Interviewer: The target is bacterial translation initiation factor IF-1: MVKEGVLERDGEVLEALPAGFFKVKLKDIETLIRCKKSGKMNQSHISIISGDWVKVEVNQYDMAQGRIVYRYNDYKNQQQHAVAAA

The starting minibinder is: PLSVEEAYRLLRRHVAFKPEVEREAMRDVRRLVREGRLPYRGRYETLEDFADEFSEVYMDVAERMARRARAAQ

Computed backbone of the complex, before any changes:
């Protein structure tokens, strides 16, 4: 489900930042963005470390901030399946 | 434990926010704490706990502002 004014992007976590933020490099835009785990991910105790691939929600009104909503377990394999389906 | 104002002051030392969104998000956080509608009830054991809560409110505000900006076009 896509919210109005929100972009979904894949990115790689570069490092953990203070207060539970993460620096994420977006795949398609060559942009570094500061992200926070979604409340749902926190409730599920999903850990994020450097090198993980994630899906982030980015609001068009403030492109410097993002919300991590999913952590990929095997991004390379998931990308292969997506290409094959297209 | 940190109060809302203590946690907010500390968070700002680490993160630069968009001022318009930040201001409204803090107004919302203060209101919701006063109304007893936030899980941490305005007392935070860690800065991360506050940042989690504030970030959710912040993103909601940003989303509302994005919708208003599109509607005004």
């Amino acid at each position: 489900m896509v919210k109005e004014g929100v972009l979904e992007r894949d990115g790689e976590v570069l490092e953990a930042l203070p207060a539970g933020f993460f620096k994420v490099k977006l795949k398609d835009i060559e942009t570094l963005i500061r992200c926070k785990k979604s409340g749902k991910m926190n409730q599920s105790h999903i850990s994020i470390i450097s090198g993980d691939w994630v899906k982030v929600e980015v609001n068009q009104y403030d492109m410097a901030q993002g919300r991590i909503v999913y952590r990929y377990n095997d991004y390379k394999n998931q990308q292969q399946h997506a290409v094959a389906a297209a | 434990p940190l109060s809302v104002e203590e946690a907010y002051r500390l968070l700002r030392r680490h993160v630069a926010f968009k001022p318009e969104v930040e201001r409204e998000a803090m107004r919302d956080v203060r209101r919701l704490v006063r109304e007893g509608r936030l899980p941490y009830r305005g007392r935070y054991e860690t800065l991360e706990d506050f940042a989690d809560e504030f970030s959710e409110v912040y993103m909601d505000v940003a989303e509302r502002m994005a919708r208003r900006a599109r509607a005004a076009q």

Designer: Every structure and change in binding here comes from a model's prediction of the interface, not from measurement.

Interviewer: The first step is A62V, in the binder's third helix.

Designer: Computed binding goes up. Alanine packs only against the target's N59, while valine also reaches Y61 and D62, probably filling spare room along that loop. This becomes the running best.

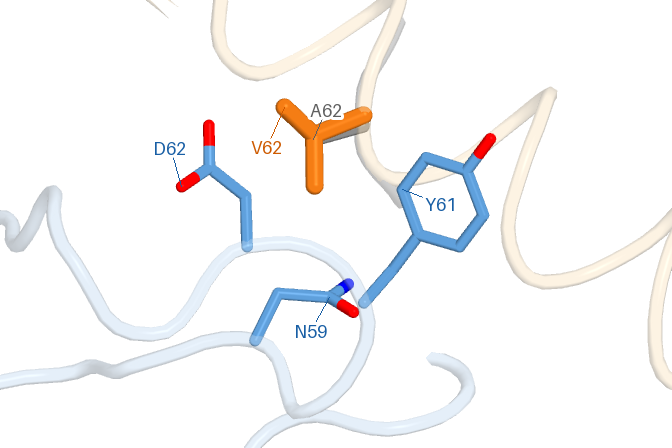
A62V beside target N59, Y61 and D62, with the old side chain gray, the new one orange and target residues blue. Throughout, dashed lines are the polar contacts of just the one model drawn; some don't hold up in repeat predictions, and the text doesn't count them.

Interviewer: What about S55F, in the same helix?

Designer: The predicted effect is positive. Serine rests against the target's K36 alone; phenylalanine adds F21, Q65, G66 and R67. The broad ring seems to suit a surface offering an aromatic neighbor and the nonpolar stems of long side chains. Binder A51 loses touch with F21, but S55F is carried forward.

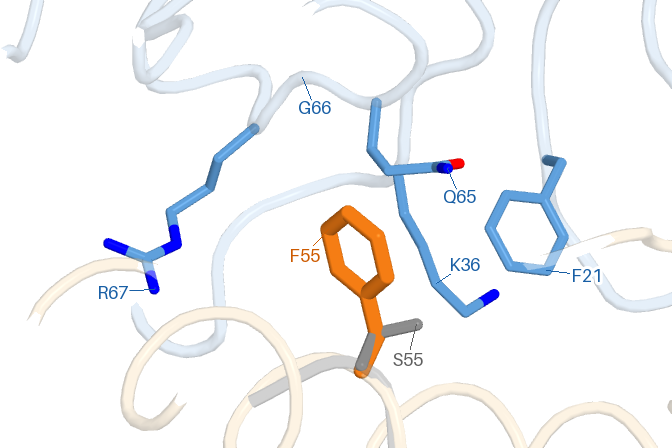
S55F with target F21, K36, Q65, G66 and R67.

Interviewer: Next is K18L+V29F+F55Y+V62A.

Designer: Computed binding goes down. Tyrosine gains hydrogen bonds to the target's Q65 and the backbone of R34 and G66, but leucine gives up lysine's bond to the Y61 backbone, and alanine only grazes N59 and Y61. Binder position 29 has no steady contact either way. Undoing the valine gain may contribute, though no mutation is isolated. The running best stands.

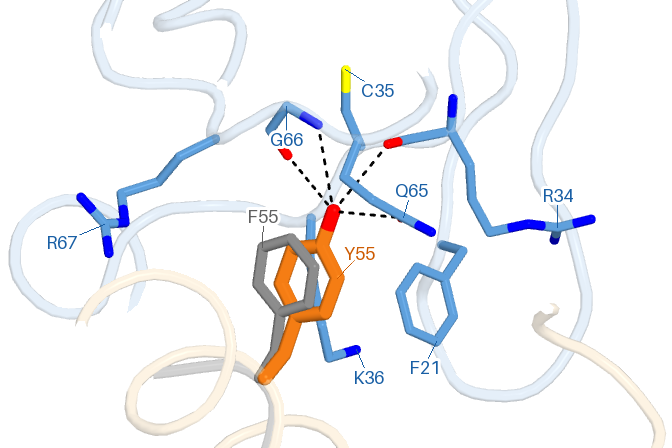
F55Y among target F21, R34, K36, Q65, G66 and R67.

Interviewer: And V62K alone?

Designer: It is predicted to be very harmful, so valine stays. Lysine forms a salt bridge with the target's D62 but abandons N59 and Y61, and binder K18 also loses Y61. A long, charged side chain probably fits poorly against this loop.

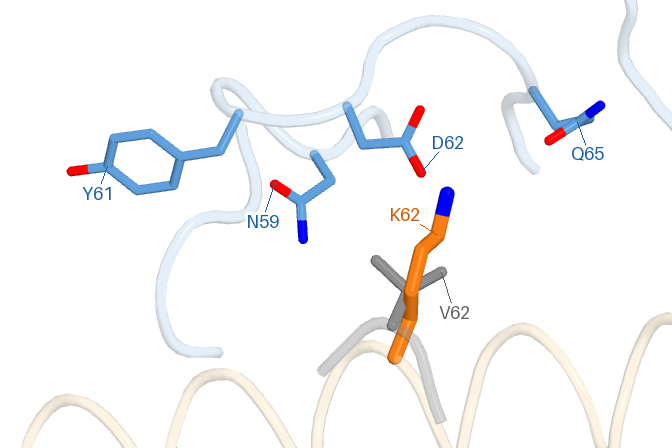
V62K near target N59, Y61, D62 and Q65.

Interviewer: What does R67H do, late in the binder's third helix?

Designer: Computed binding is about level. Arginine lies against the target's E4, whereas histidine finds no steady partner, so that contact looks dispensable. The running best keeps arginine.

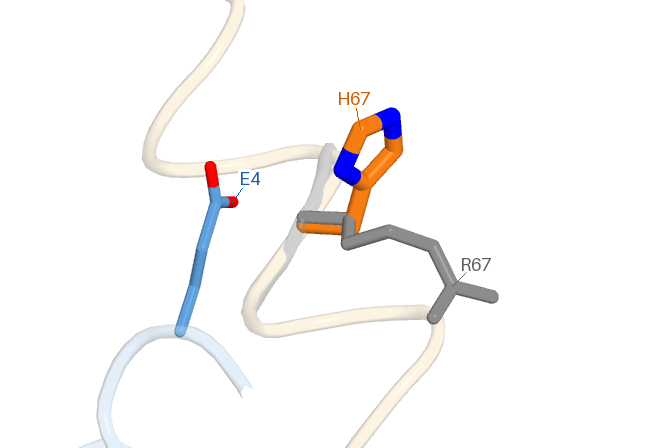
R67H and target E4.

Interviewer: Take A51E+M59W+A66Y+R70Y, all in that helix.

Designer: The predicted effect is strongly negative, and the set is dropped. The model cannot place the binder reliably, so the new contacts are unknown. Previously, binder A51 and M59 skimmed the target, A66 met its Y61, and R70 formed a salt bridge with its E4. Added bulk or the lost charge pair could be responsible.

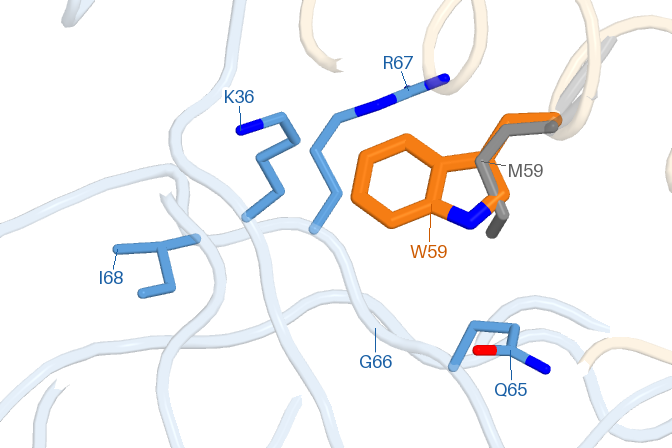
M59W laid onto the earlier design's pose, near target K36, Q65, G66, R67 and I68.

Interviewer: How does A7G+H14I+K18L+V62S fare?

Designer: Computed binding rises, making this the running best. In the first helix, position 7 stays off the target, and isoleucine takes over histidine's packing on the target's P18. Leucine, in the following loop, still covers Y61 and D62 without lysine's backbone bond. Serine trades valine's packing for a hydrogen bond to N59. Elsewhere, binder M59 settles against the target's Q65 and G66, and binder D60 pairs with its R67. No single mutation can claim the gain.

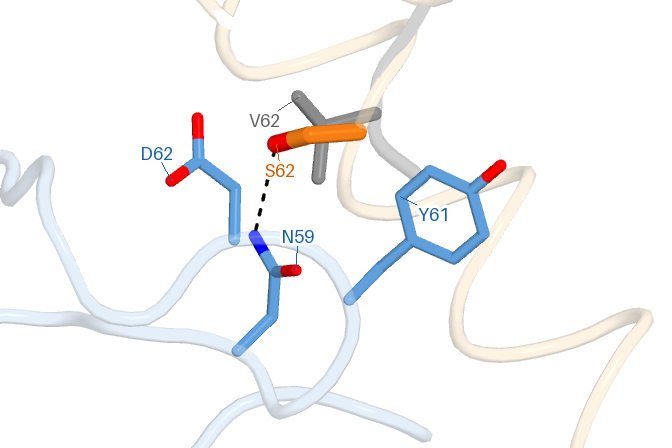
V62S beside target N59, Y61 and D62.

Interviewer: Then D52K, in the third helix?

Designer: Computed binding falls steeply, with no dependable pose, so aspartate remains. It packs against the target's K36 and forms a salt bridge with it. Lysine would put positive charge beside positive charge, likely turning attraction into repulsion.

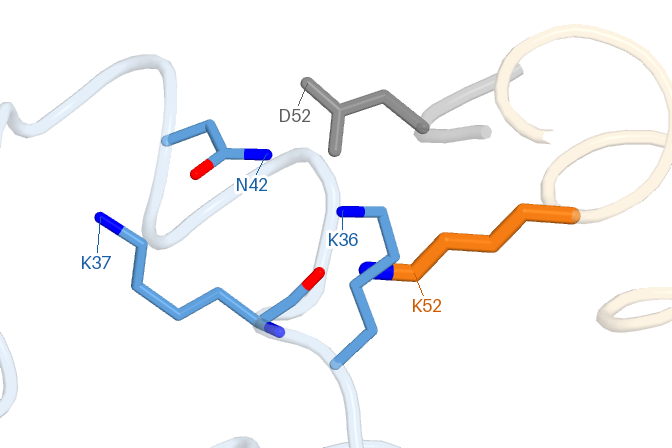
D52K laid onto the earlier design's pose, near target K36, K37 and N42.

Interviewer: What happens with E48P?

Designer: The predicted effect is neutral. Glutamate lies against the target's A19 and G20, and proline retains A19. The charge appears unnecessary, and proline is often tolerated near the start of a helix, as here. The running best is unchanged.

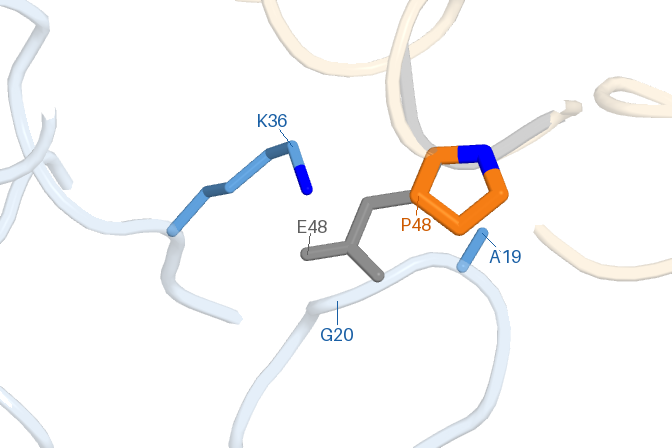
E48P with target A19, G20 and K36.

Interviewer: And F55L?

Designer: That is predicted to do substantial harm. Leucine keeps the target's K36 and Q65 but misses F21 and G66, while binder E20 and V21 lose their hold on Y61. Being hydrophobic seems insufficient here without the ring's reach and flat shape. Phenylalanine stays.

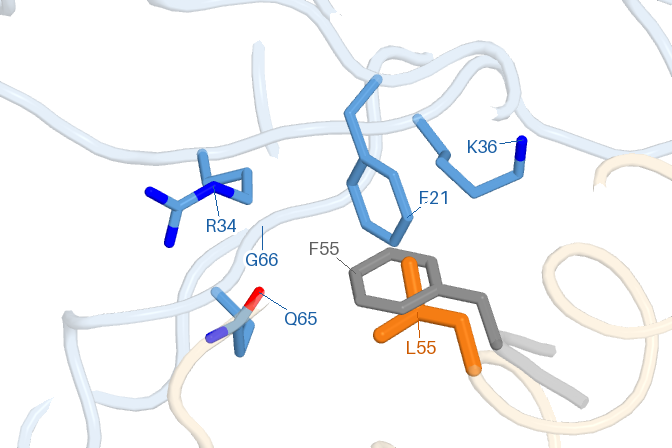
F55L among target F21, R34, K36, Q65 and G66.

Interviewer: A69G sits near the binder's C-terminus. What does it do?

Designer: Computed binding declines, and alanine is kept. Neither residue touches the target steadily, so direct contacts don't explain it. Glycine may loosen the helix, which would fit binder D52 and E63 losing their packing on the target's K36 and N59, respectively.

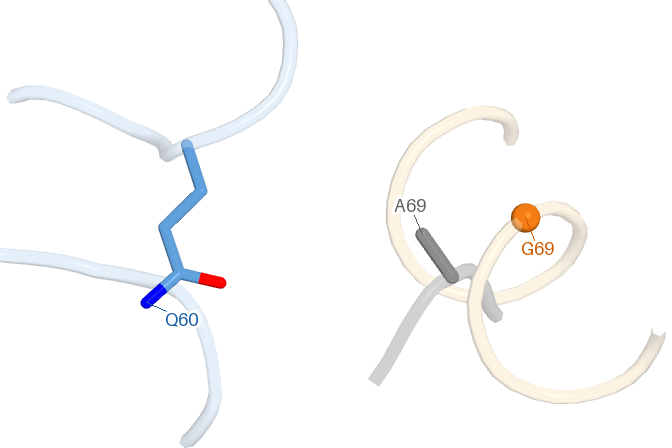
A69G near target Q60.

Interviewer: Now S3T+I14F+V15K+E53D.

Designer: The predicted effect is negative, so none is adopted. Phenylalanine touches the target's A19 as well as P18, but lysine loses valine's packing on F21 and R34. Binder positions 3 and 53 remain off the interface. Putting a positive charge in place of a nonpolar contact near R34 is a plausible cause, though it isn't tested alone.

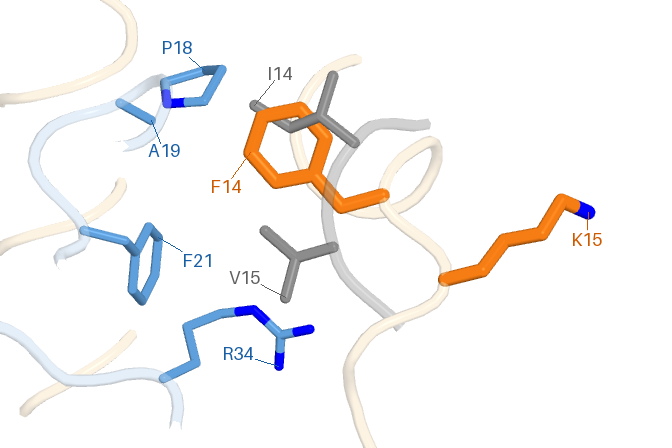
I14F and V15K with target P18, A19, F21 and R34.

Interviewer: What of A16V, in the loop after the binder's first helix?

Designer: It is predicted to be harmless, but no improvement. Alanine just brushes the target's Q65; valine makes a backbone hydrogen bond to R34, which needs no particular side chain. The running best retains alanine.

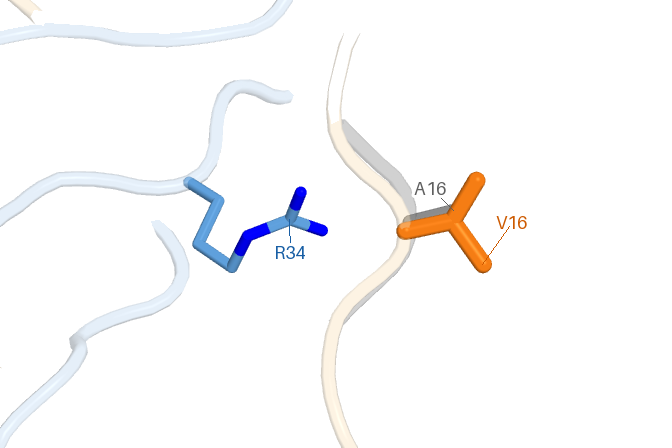
A16V and target R34.

Interviewer: Consider I14M+E48D+D52E+Y58S.

Designer: Computed binding drops sharply, no trustworthy pose emerges, and the set is discarded. The original residues at 14, 48 and 52 meet the target's P18, A19 with G20, and K36, respectively. Tyrosine hydrogen-bonds to its D62 and packs on Q65. Shrinking that to serine is the most drastic change, but even the longer acid at 52 could disturb the fit.

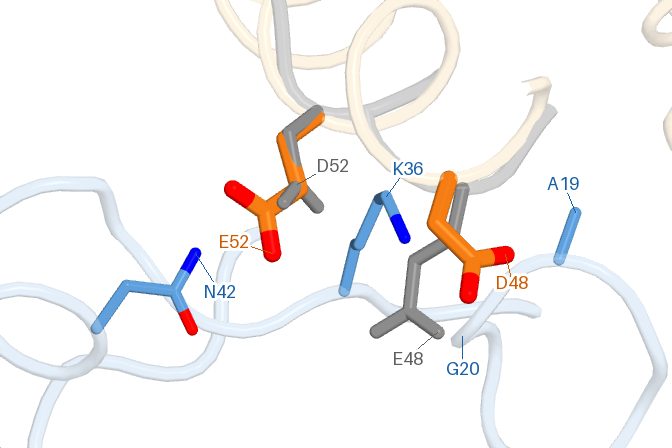
E48D and D52E laid onto the earlier design's pose, near target A19, G20, K36 and N42.

Interviewer: Back in the binder's loop, what about F17M?

Designer: The predicted effect is heavily negative, so phenylalanine is retained. It only grazes the target's F21 and Q65, and methionine still grazes Q65, which hardly explains the loss. However, binder V15 lets go of the target's R34, and binder L18 and E20 lose contacts with Y61. The ring may brace the loop that positions them.

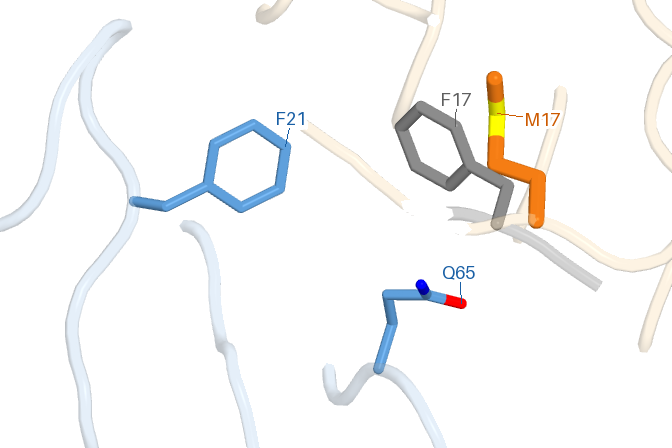
F17M beside target F21 and Q65.

Interviewer: How about E20D+Y40R+E45P+E56D?

Designer: Computed binding is essentially unchanged, as is the running best. Aspartate at 20, in the second helix, preserves the hydrogen bond to the target's Y61. At 56 it keeps the salt bridge to the target's R67, losing a bond to the G39 backbone but gaining a backbone bond with R67. Binder loop positions 40 and 45 make no steady contact. The shorter acids appear to do much the same job.

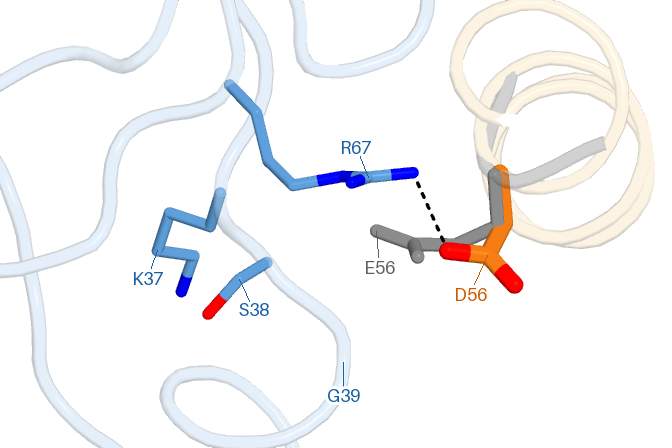
E56D with target K37, S38, G39 and R67.

Interviewer: And V21E, in the second helix?

Designer: It is predicted to be severely harmful, leaving the binder's position uncertain. Valine packs against the target's Y61. Glutamate would bring a charge to that aromatic face, close to the target's acidic D62, which is probably costly. Valine stays.

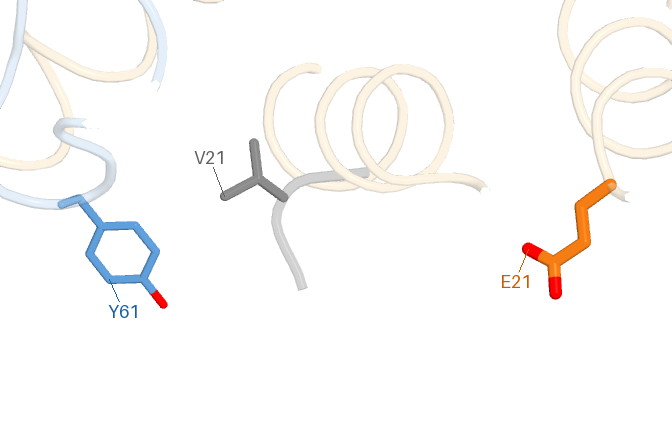
V21E laid onto the earlier design's pose, beside target Y61.

Interviewer: Which design comes out best overall?

Designer: The one from step seven, carrying A7G+H14I+K18L+S55F+A62S relative to the start. Its computed binding is far higher, and the model is confident of its interface.

Its sequence is: PLSVEEGYRLLRRIVAFLPEVEREAMRDVRRLVREGRLPYRGRYETLEDFADEFFEVYMDVSERMARRARAAQ

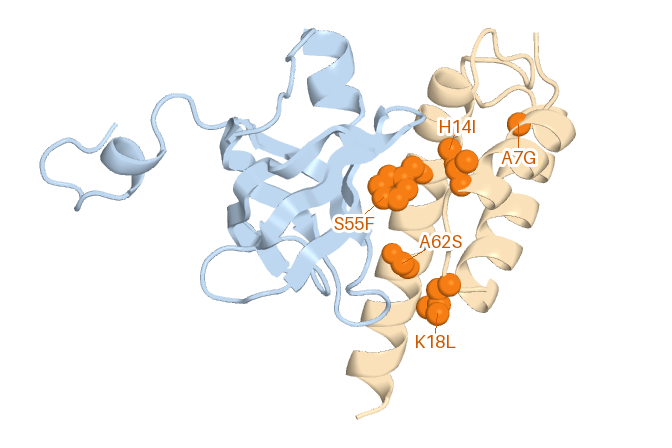
The final complex, with the target pale blue, the binder pale orange and side chains that differ from the start as orange spheres.

Interviewer: What does this target want from a binder?

Designer: The predictions favor an aromatic ring at binder position 55, spanning the target's F21, K36, Q65 and G66, and an acid at 52 facing K36. They favor nonpolar valine at 21 against the target's Y61, and phenylalanine at 17, apparently as loop support. Position 62 suits a compact residue: valine for packing or, in combination, serine bonding to the target's N59.

With less direct evidence, they favor keeping binder V15 on the target's F21 and R34, binder Y58 bonded to its D62, and acids at 20 and 56 for its Y61 and R67. Binder positions 16, 48 and 67 tolerate the substitutions tried. The changes to avoid are lysine at 52 or 62, glutamate at 21, loss of the ring at 17 or 55, and glycine at 69.